# Minibinder mutations at the surface of molybdenum cofactor biosynthesis protein B

The target was molybdenum cofactor biosynthesis protein B from the Terrabacteria group, possibly one domain of it: MHHHNPSISVRTAILTVSDTRTKENDTSGKEIYNLLTEQHHILHDYQIVKDELSLITSTIQDWCKNPLIQMIIITGGTGFTPRDVTYEAVSSLLDKEMQGFGELFRSLSYIEIGPKSMFSRAVAGSLDGKAIYALPGSTNAVKLAMNKLILPTCQHFVEELNRQ

The starting design was a 73-residue minibinder: QDDDDDDDDDDEDEKLRDLIFDIIMALFDLARALERRYAKTGDDDIGEILETIYAILDELNYAHIYLNRRRRQ

Co-folded model of the target and the binder:
């Protein structure tokens, strides 16, 4: 017996940005999926791409063309090394940036890791009517963002974006 | 695997959720390959297969959600 309630389920695509991870060892990507389904959200697509600006941007833009995808969660590639380009890729694409997301993420992260939270780059916003979130790649960062910020608010945000 | 014991049911449900996840991942690979072929050819039959794949993905997602609900209760 299936119970379909599309008005409260957010259809989500997951993008892991990593030069080294595979579907078999992407612990953070699997954690995002498990947390989504715990809250009755739907995984529509899942991809792993290398830390290349063009791969990140083209994947996001292709997903923006899909009317069934409502939310995109990107993890990895947000640090400060030369290969870390996810923050820049996502920030350059957004129609509107949700500056409070990074602020709250670092504030919550500070409780766990202290001043090192200053290095935690995270960004969220809207693009083509879709909710976009980019997070650090560690499982702890994923759990923090998903449980404290994304999942409690994503239905409201997606509804807001669809009000037009 | 044959009892109504709560611990046995949770372990079996976990195995079922893992199997569903693996199938979903494989279907994403299939869907991407078919999407590329559809983009090249415009073949309506490939379009129909894609619609079926996405319907199956939806049902598998709902099955995974259902098994999570049982665990949380």
């Amino acid at each position: 017996m299936h119970h379909h309630n599309p008005s409260i389920s957010v259809r989500t695509a997951i993008l892991t940005v990593s030069d080294t991870r595979t579907k078999e060892n992407d612990t953070s990507g699997k954690e995002i999926y498990n947390l989504l389904t715990e809250q009755h959200h739907i995984l529509h697509d899942y991809q792993i791409v290398k830390d290349e600006l063009s791969l990140i941007t083209s994947t996001i833009q292709d997903w923006c063309k899909n009317p069934l995808i409502q939310m995109i969660i990107i993890t990895g590639g947000t640090g400060f090394t030369p290969r870390d380009v996810t923050y820049e890729a996502v920030s350059s694409l957004l129609d509107k940036e949700m500056q409070g997301f990074g602020e709250l993420f670092r504030s919550l992260s500070y409780i766990e890791i202290g001043p090192k939270s200053m290095f935690s780059r995270a960004v969220a916003g809207s693009l083509d009517g879709k909710a976009i979130y980019a997070l650090p790649g560690s499982t702890n960062a994923v759990k923090l963002a998903m449980n404290k910020l994304i999942l409690p608010t994503c239905q409201h945000f997606v509804e807001e974006l669809n009000r037009q | 695997q044959d009892d109504d014991d709560d611990d046995d049911d949770d372990d079996e449900d976990e195995k079922l959720r893992d199997l569903i996840f693996d199938i979903i991942m494989a279907l994403f690979d299939l869907a991407r390959a078919l999407e590329r072929r559809y983009a090249k050819t415009g073949d309506d039959d490939i379009g129909e297969i894609l619609e079926t794949i996405y319907a199956i993905l939806d049902e598998l997602n709902y099955a995974h959600i259902y098994l999570n609900r049982r665990r949380r209760q």

The site comprised a target helix bearing Lys30, Tyr33 and Thr37, a loop from His40 to His44, and a strand bearing Asp45 to Gln47, with Lys23 and Arg11 nearby. Binder helix 1 lay against the strand and the beginning of the target helix, while binder helix 2 followed that helix into the loop.

All structures and binding effects reported here were computed, not measured. Each trial mutated the incumbent, meaning the best design so far, and was compared with it.

## The nonpolar contacts and the rim

In trial 1, variant p.Phe21Tyr/p.Ile65Tyr behaved as an improved binder in the prediction. On binder helix 1, Tyr21 rested against target Lys30 and Tyr33, as phenylalanine had. On helix 2, Tyr65 kept isoleucine's contact with target His40 but left Thr37, and binder Asn61 gained a hydrogen bond to target Tyr33. Neither mutation could be credited alone, and both were carried forward.

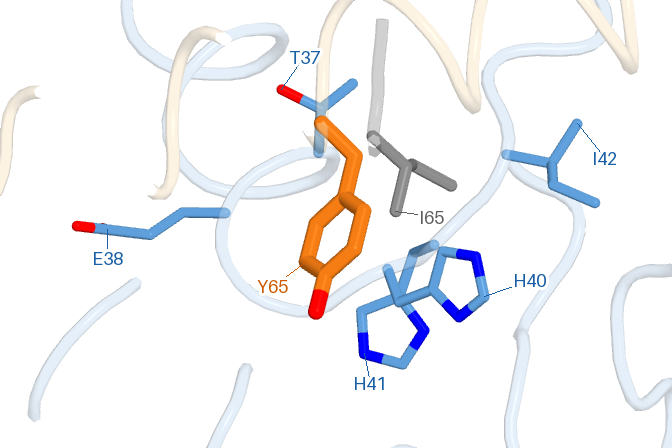
Mutation p.Ile65Tyr near target Thr37, His40 and Ile42, with the old side chain in gray, the new one in orange and target residues in blue. The close-ups each come from a single predicted structure, whose polar contacts are dashed; the text counts only contacts that most of the models share.

With p.Met25Leu in trial 2, the incumbent was predicted to be outperformed. Both side chains lay against target Lys23 and Tyr46 from binder helix 1, so the contacts did not explain the gain. Leucine is less flexible than methionine and may have given up less freedom on binding. It was retained.

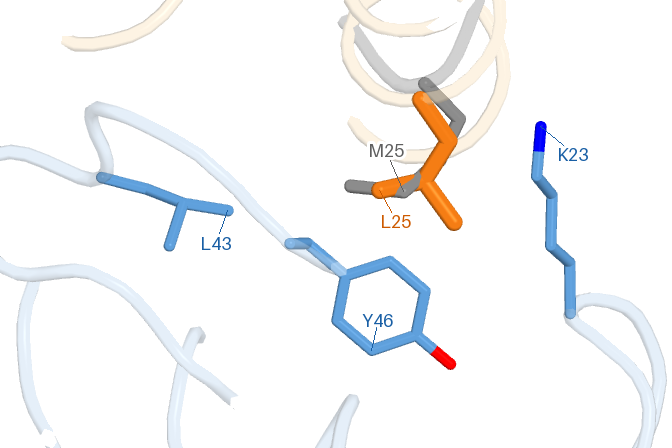
Mutation p.Met25Leu beside target Lys23, Leu43 and Tyr46.

For p.Phe28Val in trial 3, the computed verdict was neutral. Binder Phe28 had spanned target Leu43 to Tyr46, whereas valine reached only His44 and Asp45. Several hydrogen bonds to the target backbone disappeared, but binder Glu35 formed new ones to target His44 and Asn66, perhaps compensating. The incumbent stood.

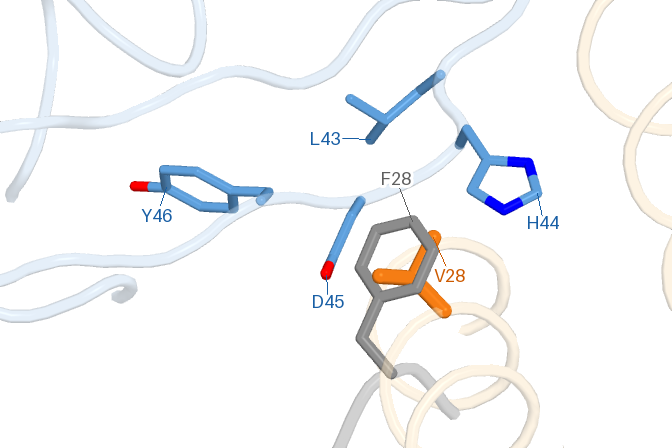
Mutation p.Phe28Val facing target Leu43, His44, Asp45 and Tyr46.

In trial 4, the p.Glu35Phe/p.Arg72Asn variant was expected to bind more weakly than the incumbent. Binder position 35 made no stable target contact with either side chain. In the binder's terminal loop, Arg72 had formed a salt bridge with target Glu38, which the short, neutral asparagine only grazed. Either mutation could have been responsible, and both were dropped.

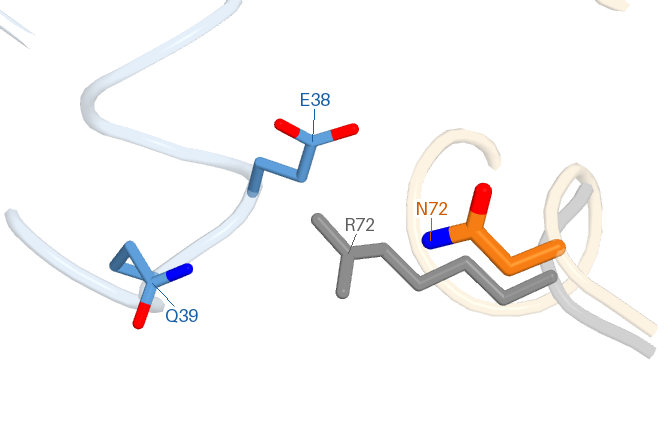
Mutation p.Arg72Asn near target Glu38 and Gln39.

## The His40 loop and the strand edge

Trial 5, p.Tyr65Ser, was expected to improve binding. Tyrosine had simply leaned on target Thr37 and His40. Serine stayed against Thr37 and hydrogen-bonded to its backbone and to His40, suggesting that a hydroxyl close to the binder helix suited this polar corner. The mutation was carried forward, although binder Arg72 lost its salt bridge with target Glu38.

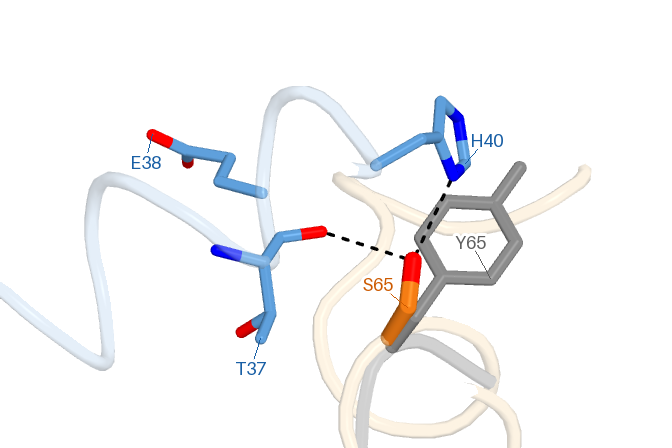
Mutation p.Tyr65Ser beside target Thr37, Glu38 and His40.

In trial 6, variant p.Asp29Gln/p.Arg32Trp behaved as a severely compromised binder in the model. On binder helix 1, Asp29 had paired with target Lys23, while Arg32 had paired with target Asp45 and hydrogen-bonded to the Tyr46 backbone. Glutamine scarcely reached Lys23. Tryptophan covered the strand and hydrogen-bonded to Asp45, but carried no charge. The added surface apparently could not replace the salt bridges, and the variant was discarded.

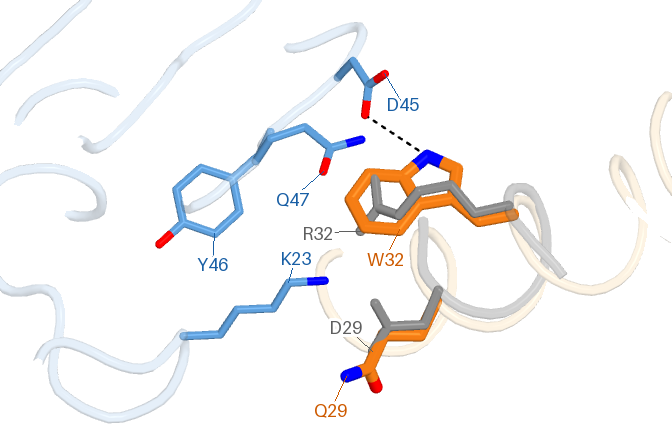
Mutations p.Asp29Gln/p.Arg32Trp near target Lys23, Asp45, Tyr46 and Gln47.

Against p.Glu35Phe alone in trial 7, the incumbent was predicted to remain the better binder. Neither residue engaged the target consistently, so direct contacts did not explain the decline. An exposed phenyl ring may have suited binder helix 1 less well than glutamate. The result also meant that the earlier loss in trial 4 could not be assigned to the Arg72 replacement.

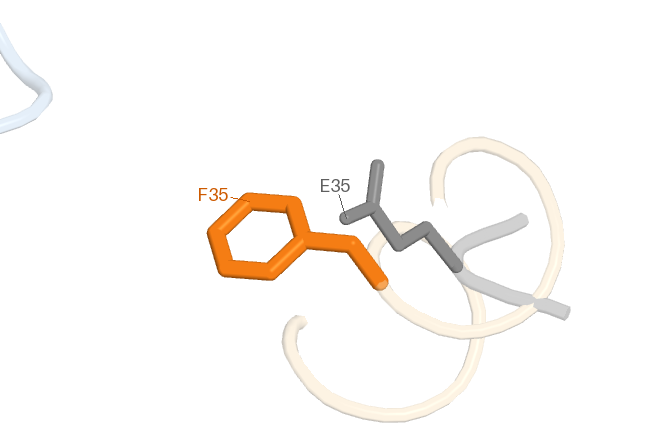
Mutation p.Glu35Phe, with no target residue close enough to be drawn.

For p.Leu25Phe/p.Phe28Trp/p.Leu60Lys in trial 8, the computed verdict was strongly unfavorable. Binder Leu25 and Phe28 had together covered target Lys23 and Leu43 to Tyr46, while binder Leu60 had brushed target Tyr33. The variant could not be placed reliably on the target. Crowding by the larger rings and the new charge were both plausible causes, and the incumbent was kept.

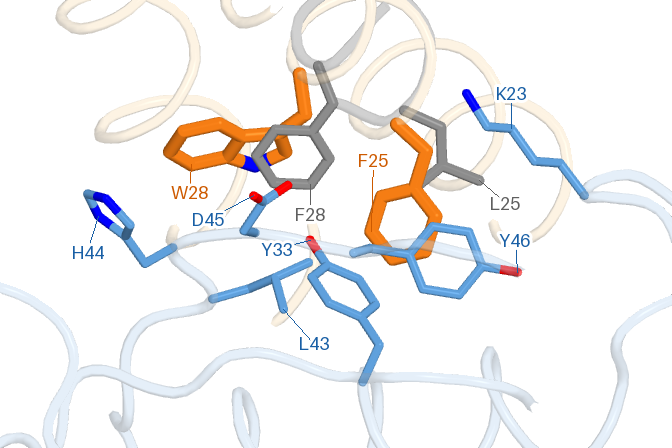
Mutations p.Leu25Phe/p.Phe28Trp near target Lys23, Tyr33 and Leu43 to Tyr46.

## Binder helix 2 and its neighbors

In trial 9, predicted binding for p.His64Tyr was weaker than the incumbent's. Both rings lay against target Tyr33, Asn34 and Thr37 and hydrogen-bonded to Asn34, but only histidine also bonded to Thr37. Binder Ser65 lost its bond to target His40 as well. The longer tyrosine probably fitted this polar network less well, and His64 stayed.

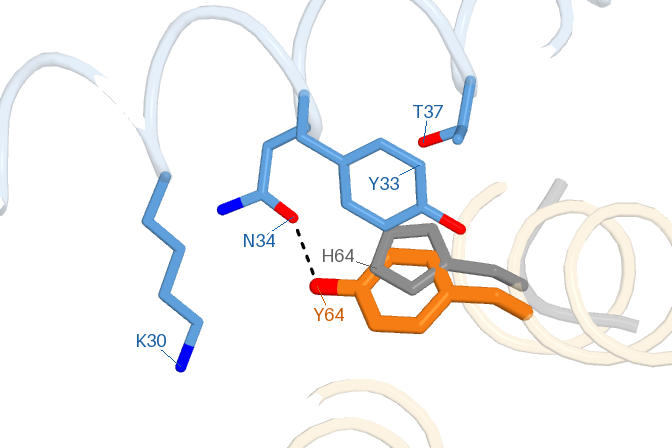
Mutation p.His64Tyr against target Tyr33, Asn34 and Thr37.

Trial 10, p.Glu59Leu, was expected to weaken binding. Binder Glu59 had only skimmed target His3, and leucine found no lasting partner. Binder Tyr62 also lost contact with target His4. These peripheral changes explained little, although exposing a hydrophobic side chain may have carried a cost. The mutation was dropped.

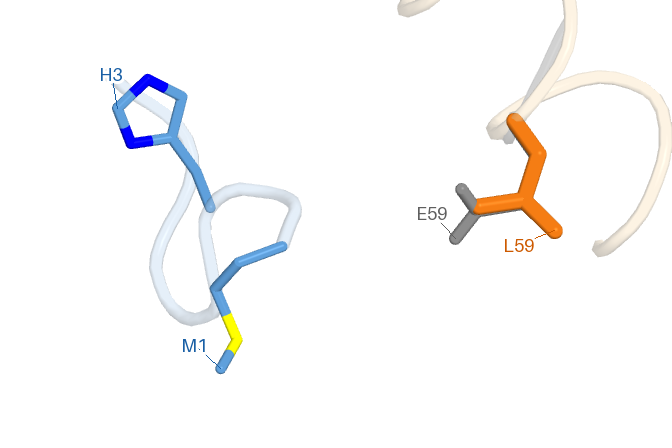
Mutation p.Glu59Leu near target Met1 and His3.

In trial 11, variant p.Arg70Glu behaved computationally as a binder equivalent to the incumbent. Position 70, late in binder helix 2, had no persistent target contact before or after, which probably explained why reversing its charge was tolerated. Binder Tyr21 gained a hydrogen bond to the target Lys30 backbone without evident benefit. Arg70 remained.

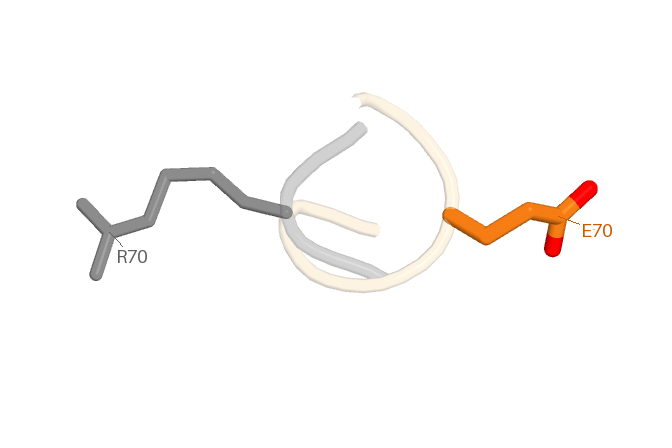
Mutation p.Arg70Glu, with the old binder laid onto the new pose and no target residue close enough to be drawn.

Against p.Ile24Val/p.Asn61Phe in trial 12, the incumbent was predicted to be by far the better binder. Shortening binder Ile24 loosened its contact with target Tyr33. Binder Asn61 had hydrogen-bonded to target Tyr33 and the Leu43 backbone. Phenylalanine could do neither and lay against target Thr37 and His40 to Ile42, while binder His64, Ser65 and Asn68 lost contacts. The ring may have displaced helix 2, though its effect was not isolated. Neither mutation was kept.

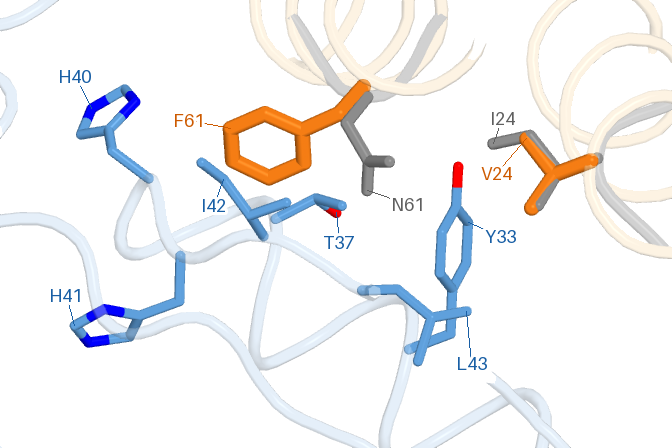
Mutations p.Ile24Val/p.Asn61Phe near target Tyr33, Thr37 and His40 to Leu43.

For p.Tyr62His in trial 13, the modelled verdict was neutral. Binder Tyr62 had rested on target His3 and His4, and histidine held no stable contact. This suggested that the target's N-terminal histidines contributed little. Binder Arg32 also lost its bond to the target Tyr46 backbone at no apparent cost. The incumbent was unchanged.

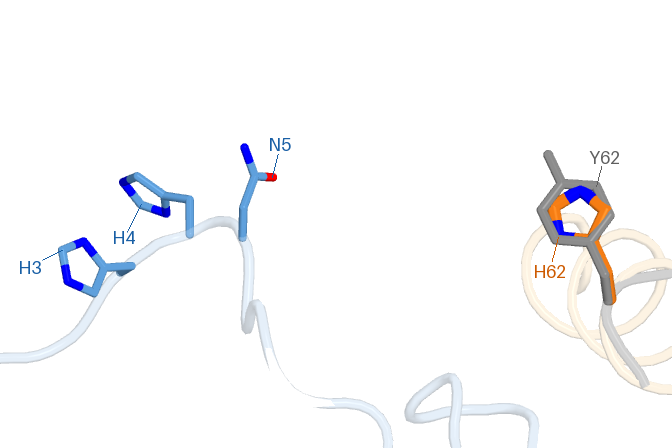
Mutation p.Tyr62His near target His3, His4 and Asn5.

## The strand and the flanking helix

In trial 14, the p.Phe28Tyr/p.Arg32Lys variant was expected to bind far more weakly than the incumbent. Binder Tyr28 hydrogen-bonded to the backbone of target Leu43 and His44 but gave up phenylalanine's packing against Asp45 and Tyr46. Binder Lys32 preserved the salt bridge to target Asp45 without arginine's reach to Tyr46 and Gln47. Binder Asn61 also lost its hold on the target loop. Conserving aromaticity and charge was apparently insufficient, and the pair was rejected.

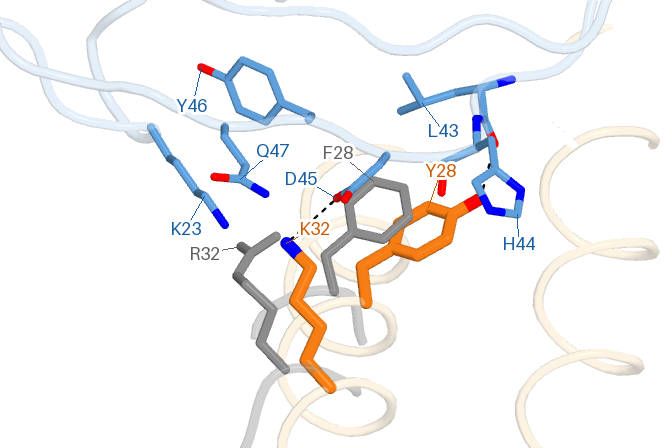
Mutations p.Phe28Tyr/p.Arg32Lys beside target Lys23 and Leu43 to Gln47.

Trial 15, p.Arg32Ala/p.Asp58Pro/p.His64Phe, was expected to weaken binding greatly. No dependable bound arrangement emerged. The mutations removed the binder groups that had formed salt bridges with target Asp45 and Arg11 and hydrogen bonds with target Asn34 and Thr37. Proline could also have distorted binder helix 2. These effects were inseparable, and the incumbent stood.

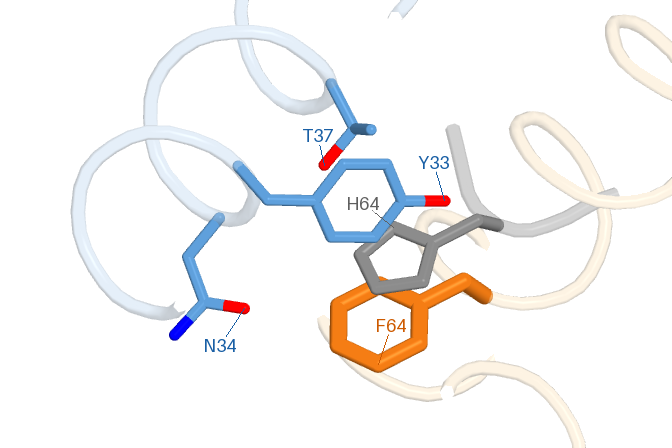
Mutation p.His64Phe near target Tyr33, Asn34 and Thr37.

In trial 16, variant p.Asp11Ala/p.Leu57Val/p.Asn68Gln behaved as an improved binder in the prediction. Binder position 11 remained out of stable contact, and binder Val57 came lightly against target Leu43. Binder Gln68 preserved asparagine's hydrogen bonds to target Thr37 and the Asn34 backbone, stayed against Glu38, and added packing on Thr37. Its extra methylene may have helped, but no variant tested it alone. All three mutations were carried forward.

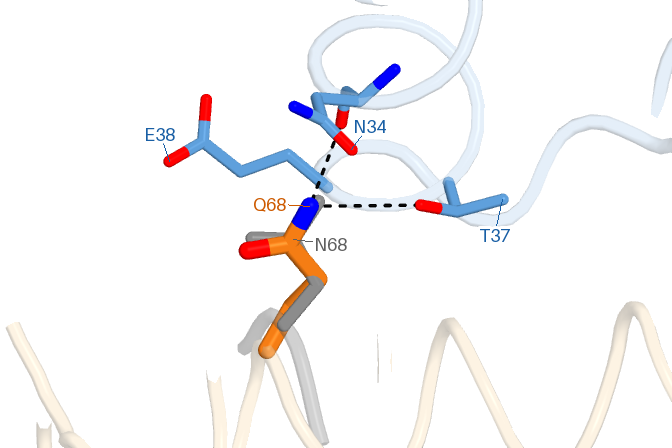
Mutation p.Asn68Gln along target Asn34, Thr37 and Glu38.

Against p.Leu25Tyr in trial 17, the incumbent was predicted to remain the better binder. Tyrosine, like leucine, lay against target Lys23 and Tyr46, and binder Tyr21 gained contacts with Tyr46. However, the salt bridge between binder Asp29 and target Lys23 broke, possibly because the ring crowded the lysine. Leu25 was kept.

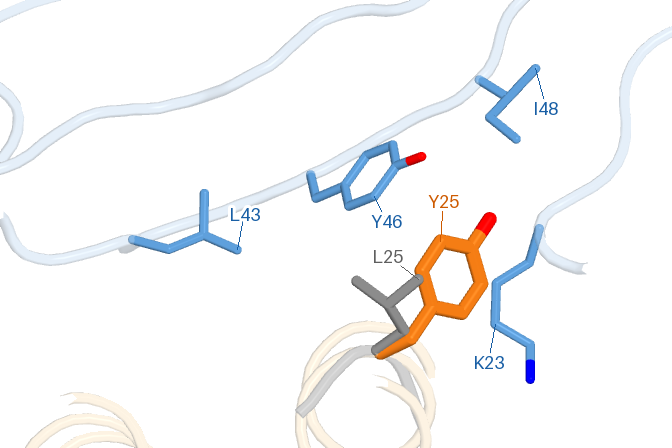
Mutation p.Leu25Tyr beside target Lys23, Leu43, Tyr46 and Ile48.

For p.Phe28Met/p.Tyr62Asp in trial 18, the computed verdict was unfavorable. Binder Met28 covered the same target stretch as phenylalanine, Leu43 to Tyr46. Binder Tyr62 had no stable contact in this incumbent, and aspartate only brushed target Ile42. The bond between binder Ser65 and target His40 was lost, but the contacts did not reveal which mutation was responsible. Neither was adopted.

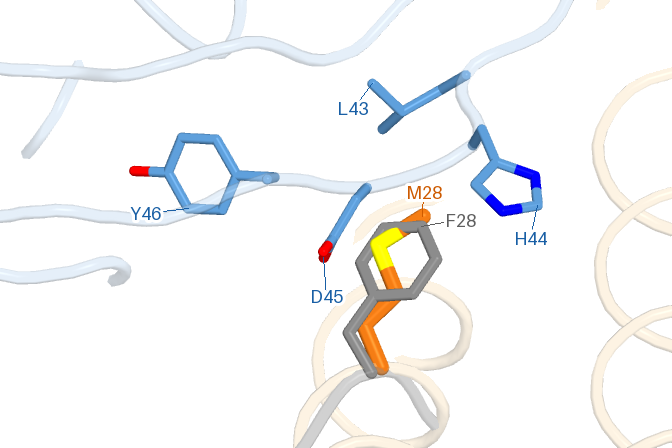
Mutation p.Phe28Met facing target Leu43, His44, Asp45 and Tyr46.

## The interface as a whole

The best design came from trial 16 and differed from the start by p.Asp11Ala/p.Phe21Tyr/p.Met25Leu/p.Leu57Val/p.Ile65Ser/p.Asn68Gln. It was predicted to bind far better than the starting design, with a confidently modelled interface.

Its sequence was: QDDDDDDDDDAEDEKLRDLIYDIILALFDLARALERRYAKTGDDDIGEILETIYAIVDELNYAHSYLQRRRRQ

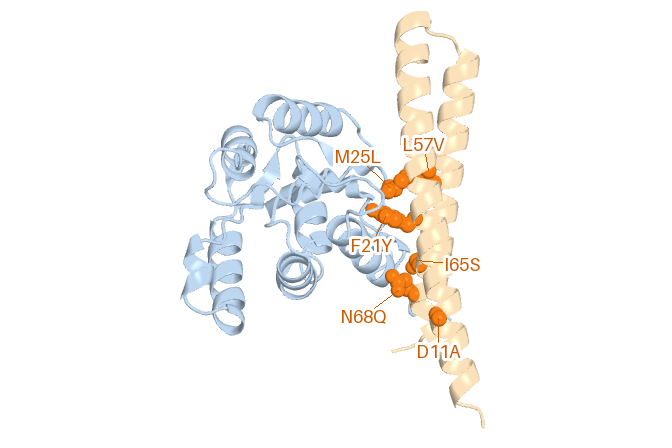
The final complex, with the target in pale blue, the binder in pale orange and side chains that differ from the start as orange spheres.

On binder helix 1, the predictions favored a nonpolar center bordered by complementary charges. Tyr21 covered target Lys30 and Tyr33, and Leu25 suited target Lys23 and Tyr46 better than methionine or tyrosine did. Phe28 spanned target Leu43 to Tyr46, although valine was tolerated. Binder Asp18, Asp29 and Arg32 paired with target Lys30, Lys23 and Asp45, respectively. Every variant lacking Arg32 fared much worse, though each carried other mutations.

On binder helix 2, the predictions favored hydrogen-bonding side chains of modest size: Asn61 for target Tyr33 and the Leu43 backbone, His64 and Gln68 for target Asn34 and Thr37, and Ser65 for target Thr37 and His40. Around them, binder Asp58, Arg69 and Arg71 engaged target Arg11, His40 and Glu38, respectively.

The predictions argued against large aromatic rings at binder positions 25, 64 and 65 and, from combined mutations only, against phenylalanine at 61 or tyrosine and tryptophan at 28. They also favored keeping binder Glu35 and Glu59 over hydrophobic replacements, even though both lay outside the main contact surface.